Minibinder changes against a beta/gamma crystallin

Target, a beta/gamma crystallin from Pseudonocardiaceae: MSFLPKKFAVAAAGAAVLAAVAAAQPAAAATPQMVFYTGAFLTGSKTVADLDTSGQCQNLDPVAWSAHNPSSEKVEVFYKADCAPGLPGIPNDDRRVTMLAGYYESFRLPALSYRVVD

Starting binder, 94 residues: MEKYIKITEKLLKKYIKKHPDVFKPFYEKLQGLSDPKEAMSQIFGIKGSIFEKIEEAEAGLYSEEVKEELEELYDAFEDLKEAVKEEIEELRKQ

Structure prediction before any mutation:
Amino acid sequence: MSFLPKKFAVAAAGAAVLAAVAAAQPAAAATPQMVFYTGAFLTGSKTVADLDTSGQCQNLDPVAWSAHNPSSEKVEVFYKADCAPGLPGIPNDDRRVTMLAGYYESFRLPALSYRVVD
Amino acid sequence: MEKYIKITEKLLKKYIKKHPDVFKPFYEKLQGLSDPKEAMSQIFGIKGSIFEKIEEAEAGLYSEEVKEELEELYDAFEDLKEAVKEEIEELRKQ
């Protein structure tokens, strides 16, 4: 039960309480992003993913059970790595999830890859 | 999305006859869907509520019949979501 977190509680206590208001200015024309979650319905741990607008496939680690796409991009999400379509173990299957700009999804299977689409 | 709202409504009216306490709240939420752009977020929340009740059913809080009805309802809202998604895509092309 020795927990290093207790050893570090001292450092956290020194943090200044700031009501710092982050400027609403766009931070350096940021790369569009979306958020993947390890649990269903936006639960669990987050992964903030940069969206590659060239449409190259991006693999997820960890796998995701839900996502929020706050970007202006349309994204396809796949249940296999390397943006291979279909459900695992089902031949000739073309299924994938289309995530529209601004929306949410909770996946029926773990999502393994994604790409921006036009 | 009108077609799928009617399909979902028909299912809910059937389920409400036997288990109104479980299903009537979902009928009320379905009646609140009107604008396709808002409907996507509303359906996500509705599906989340159904998912929670399915988990409760798996833990023994509801009969197997109610669990099956919740699963059918979840799938109906998935179909509705897909129809709304198609409608939004058509609006964007105009």

The site combined target strand residues, including Thr98 and Tyr103 to Ser106, with loop residues such as Ala40, Phe41, Leu42 and Leu100. The binder met it with helix 3, around positions 37 to 51, and helix 4, around 74 to 89. All structures and binding effects here were computed, not measured. Each mutant was built from and compared with the incumbent, the best design up to that point.

Against the starting design, F44N with K85E was predicted to be far worse. No reliable pose emerged. Binder Phe44 had touched target Phe41, Leu42 and Tyr104 to Ser106, while binder Lys85 had paired with target Glu105. Shrinking the ring to a polar amide or reversing the charge could each have been costly.

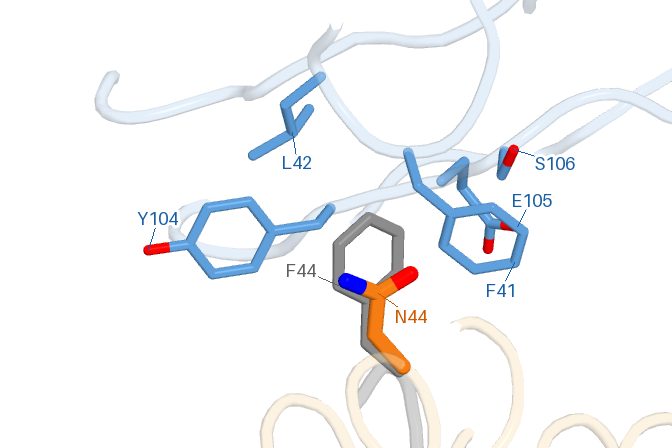
F44N laid onto the earlier pose near target Phe41, Leu42 and Tyr104 to Ser106, with the old side chain gray, the new orange and target residues blue. These views use one predicted model apiece and draw its polar contacts as dashes; the text follows the consensus of the predictions, so the two can differ.

S41P with E78M was a probable large impairment, again without a dependable pose. Binder Ser41 had made no steady contact, and Glu78 only grazed target Ser106 and Arg108. Proline may have distorted helix 3.

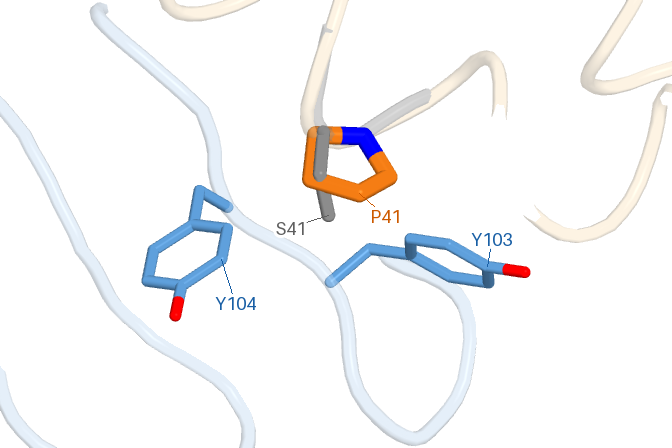
S41P laid onto the earlier pose near target Tyr103 and Tyr104.

Mutant F44W with F51L behaved in the model as a badly compromised binder. Tryptophan kept the same partners, but leucine reached only target Phe41, losing Ala40. The pose shifted: binder Arg92 gained a hydrogen bond to the target's Ala101 backbone, Tyr74 left target Phe41, and Lys37 lost its backbone hydrogen bond to target Tyr103. The larger ring may have fitted poorly.

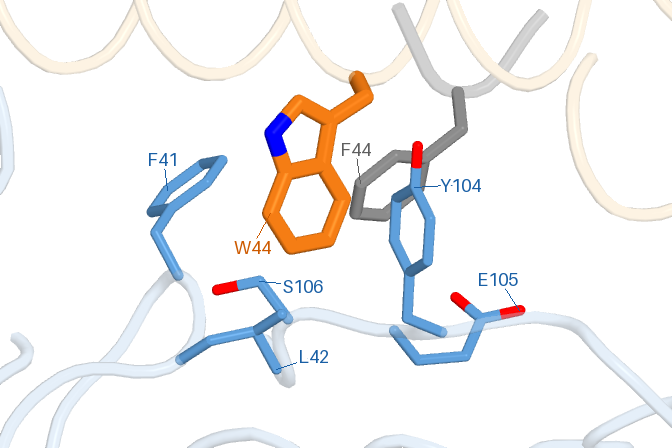
F44W with target Phe41, Leu42 and Tyr104 to Ser106.

For predicted binding, E78K with I88L was very harmful. The complex could not be placed with confidence. Lysine may have been repelled by target Arg108, or leucine may have lacked the shape that let binder Ile88 rest on target Leu100 and Tyr103.

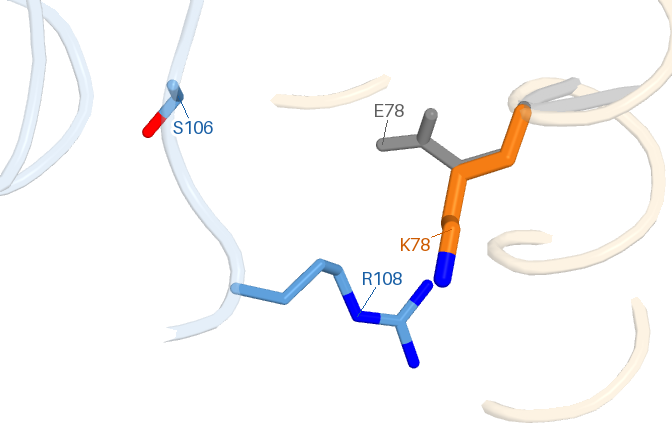
E78K laid onto the earlier pose near target Ser106 and Arg108.

With T8I and E78D introduced, binding was expected to stay about the same. Binder position 8, in helix 1, made no steady contact either way. The shorter Asp78 formed a salt bridge with target Arg108, without evident benefit. The starting design remained the incumbent.

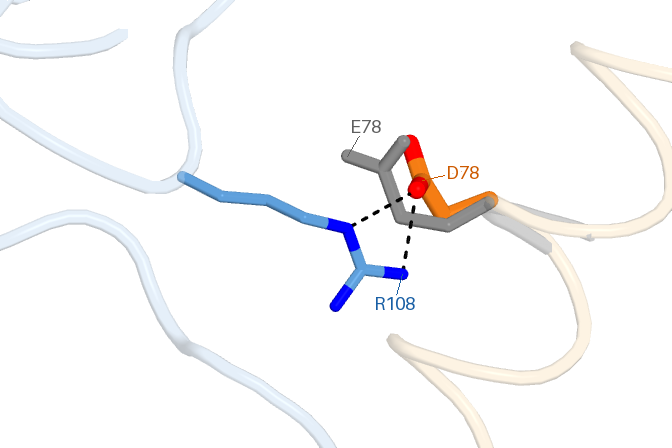
E78D near target Arg108, with the old binder laid onto the new pose.

In the G45F and F51Y mutant, the predicted interaction was strengthened. Binder Gly45 had offered no steady contact, whereas phenylalanine lay against target Tyr104. Tyr51 kept the contacts with target Ala40 and Phe41 as the pose shifted. The added aromatic packing was a plausible cause, though neither change was tested alone. Both were carried forward.

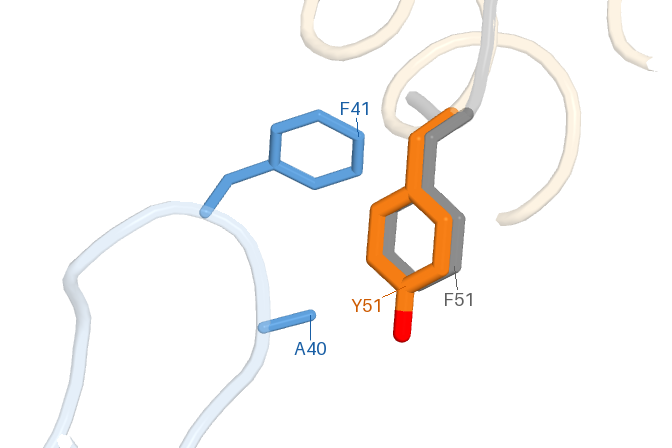
F51Y with target Ala40 and Phe41.

Relative to this incumbent, M40Q with E89D was computed to be far worse. Binder Gln40 still touched target Tyr103 and added a hydrogen bond to the Tyr104 backbone, but the shorter Asp89 hardly reached target Leu100. The pose moved, binder Lys85 came off Leu100, and the Lys37 backbone bond broke. The new polar contact apparently could not offset these losses.

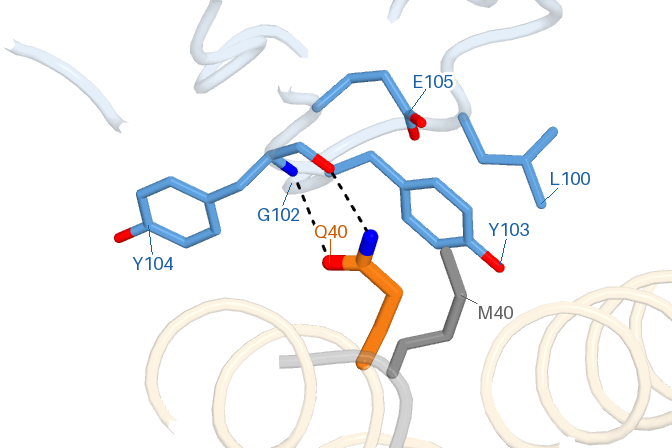
M40Q with target Leu100 and Gly102 to Glu105.

F44Y with F45Q was a probable severe setback. Binder Tyr44 retained target Phe41, Tyr104 and Glu105 but lost Leu42 and Ser106. Gln45 gave up the packing on Tyr104, and the Lys37 backbone bond disappeared. Both changes added polarity where plain hydrocarbon rings seemed better suited.

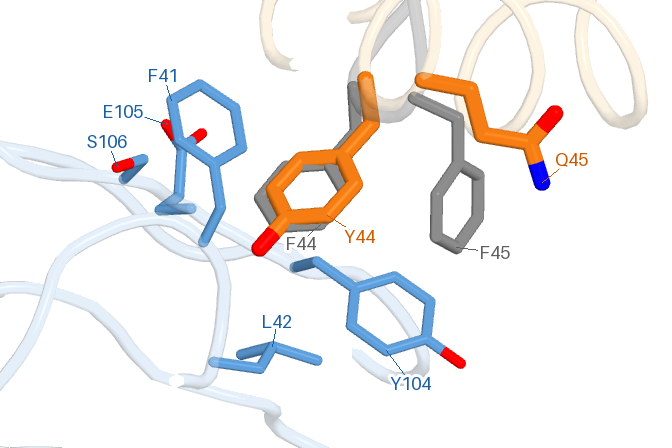
F44Y and F45Q with target Phe41, Leu42 and Tyr104 to Ser106.

Mutant G48K with K85E behaved as a weaker binder in the prediction. Where glycine had only brushed target Phe41, Lys48 packed against it and bonded to its backbone. Binder Glu85, however, lost lysine's contacts with target Thr98, Leu100 and Glu105, perhaps through repulsion from the last. In the shifted pose, binder Ile88 left Leu100 and the Lys37 backbone bond was absent.

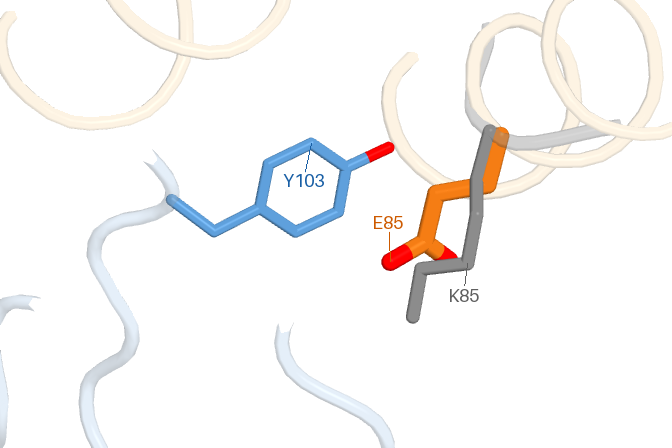
K85E near target Tyr103, with the old binder laid onto the new pose.

For modelled binding, K37V with G48V was highly damaging. No credible pose remained to explain it. Valine branches close to the backbone and is a modest helix former, so it may have strained helix 3 or crowded target Phe41 at binder position 48.

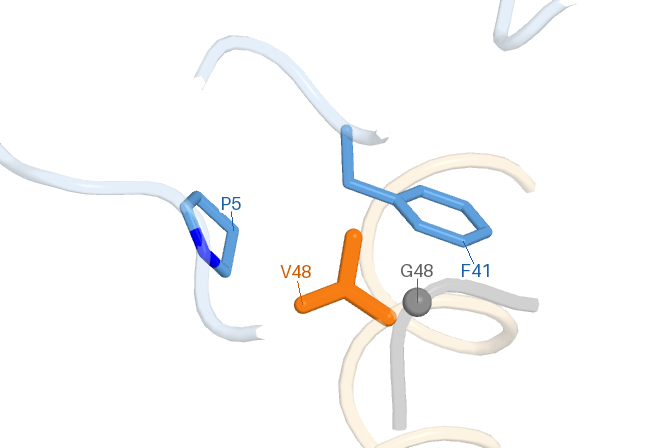
G48V laid onto the earlier pose near target Pro5 and Phe41.

With K37W and Y74M in place, binding was expected to weaken sharply. Binder Met74 still touched target Phe41, as tyrosine had, but Trp37 lost the bond to target Tyr103 and found no replacement. Binder Lys85 also parted from target Leu100 and Glu105, suggesting loosening along both helices.

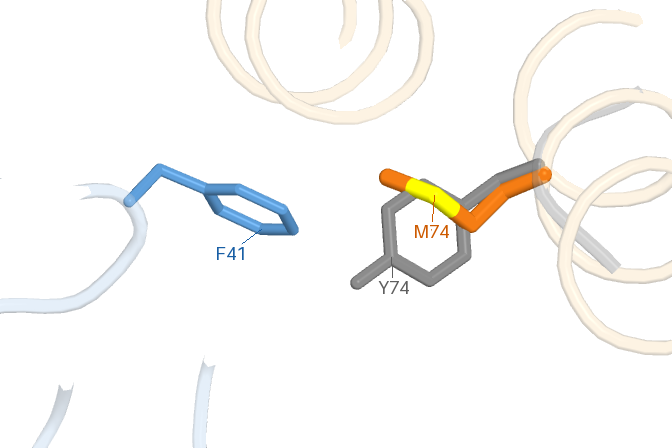
Y74M near target Phe41, with the old binder laid onto the new pose.

In the S41T and I88V mutant, the computed interaction was stronger. Binder Ser41 had skimmed target Tyr103 and Tyr104; threonine, with an extra methyl, packed on Tyr104. The smaller Val88 kept target Leu100 and Tyr103, while binder Lys85 gained packing on target Thr98 and dropped its Glu105 salt bridge. A snugger fit may explain the gain, and both changes entered the incumbent.

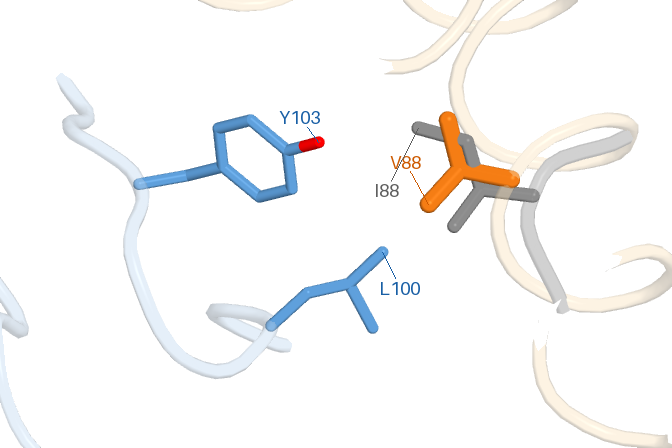
I88V with target Leu100 and Tyr103.

Against that design, K47M with K85H was predicted to be much worse. Binder Met47 touched target Phe41 as lysine had, but His85 kept only target Leu100 and lost Thr98. The pose shifted, breaking the hydrogen bonds from binder Lys37 to target Tyr103 and from binder Arg92 to target Ala101, at opposite helices.

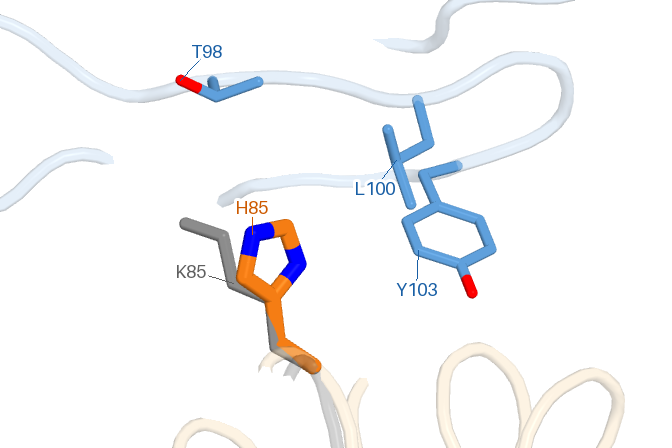
K85H near target Thr98, Leu100 and Tyr103, with the old binder laid onto the new pose.

K47M with E82D was a probable major loss. Binder Met47 again met target Phe41, and position 82 had no steady contact before or after. Salt bridges formed from binder Glu78 to target Arg108 and from Lys85 to target Glu105, but the Lys37 backbone bond and Lys85's packing on Leu100 vanished. The changed residues' own contacts did not explain the drop.

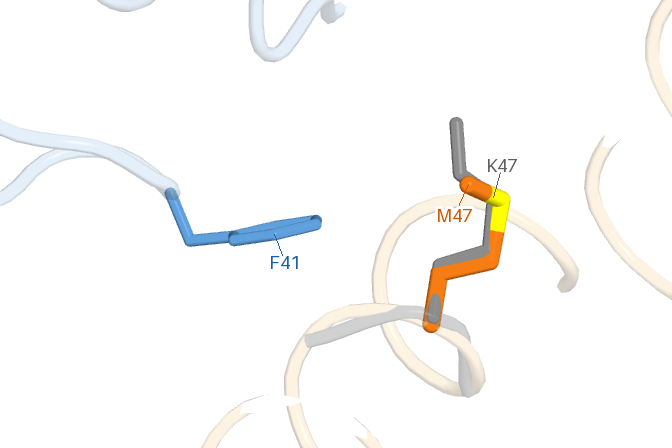
K47M with target Phe41.

Mutant K37E with K47M behaved in the model much like the incumbent, which was retained. Binder Glu37 kept the backbone bond to target Tyr103 and added another hydrogen bond to it, while Met47 stayed on target Phe41. The same two salt bridges appeared, and binder Val88 left Tyr103. K47M could thus be tolerated, and position 37 did not seem to need a positive charge.

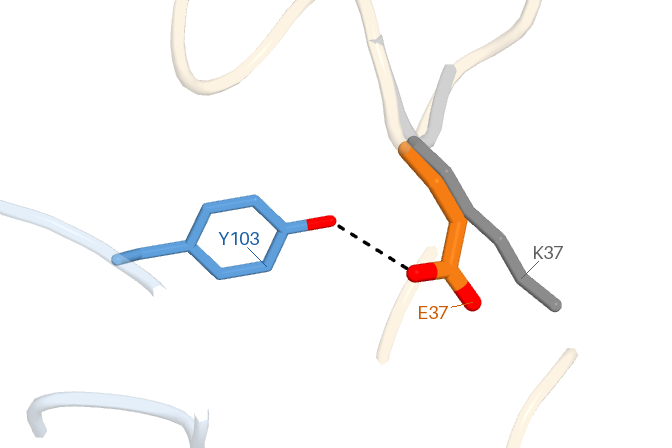
K37E with target Tyr103.

For predicted binding, K37P with R92K was strongly detrimental. Binder Pro37 packed on target Tyr103 but lost the backbone bond, possibly because proline has no amide hydrogen. Lys92 only grazed target Ala101, whose backbone the longer arginine had bonded, and binder Lys85 lost its packing on target Thr98.

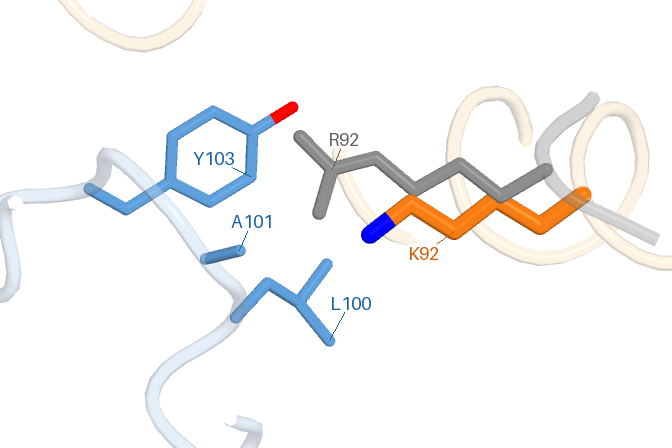
R92K with target Leu100, Ala101 and Tyr103.

With M40L and K85H introduced, binding was expected to remain about level. Binder Leu40 preserved methionine's nonpolar contact with target Tyr103. His85 gave up packing on target Thr98 but kept the hydrogen bond to its backbone and the contact with Leu100, so histidine's effect apparently depended on the accompanying change. Neither change was adopted.

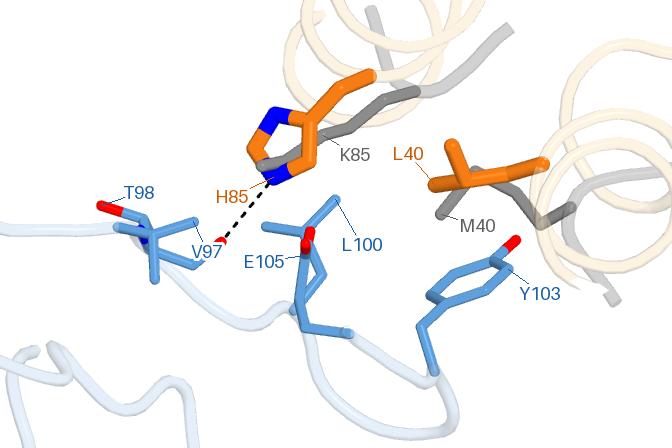
K85H and M40L with target Val97, Thr98, Leu100, Tyr103 and Glu105.

The best design carried S41T, G45F, F51Y and I88V. It was predicted to bind far better than the start, with a confidently modelled interface.

Final binder: MEKYIKITEKLLKKYIKKHPDVFKPFYEKLQGLSDPKEAMTQIFFIKGSIYEKIEEAEAGLYSEEVKEELEELYDAFEDLKEAVKEEVEELRKQ

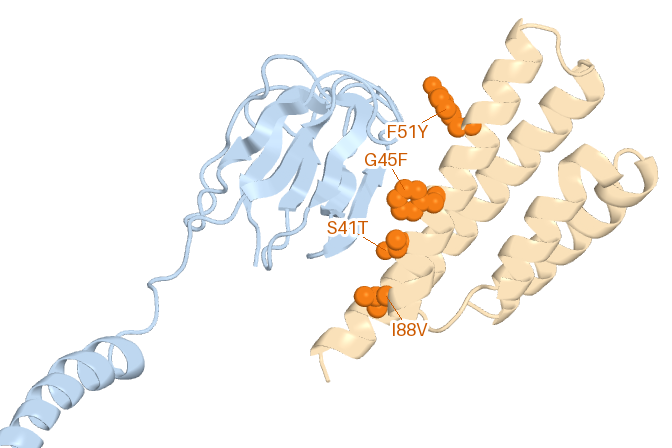
The final complex, with the target pale blue, the binder pale orange and side chains differing from the start as orange spheres.

The predictions favored close packing on the target's aromatic residues. On binder helix 3, that meant Phe44 spanning target Phe41 and Tyr104, Thr41 and Phe45 against Tyr104, an aromatic ring at 51 over Ala40 and Phe41, and methionine or leucine at 40 on Tyr103. The backbone hydrogen bond from binder position 37 to target Tyr103 survived with lysine or glutamate, and every mutant that lost it fared worse.

On binder helix 4, the predictions favored Tyr74 on target Phe41, a compact Val88 on Leu100 and Tyr103, a hydrogen-bond donor at 85 reaching the Thr98 backbone, and Arg92 reaching Ala101. Extra salt bridges brought no evident gain. Because changes came in pairs, the warnings were tentative: avoid replacing Phe44, introducing proline at 37 or 41, or placing an acid at 85 near target Glu105.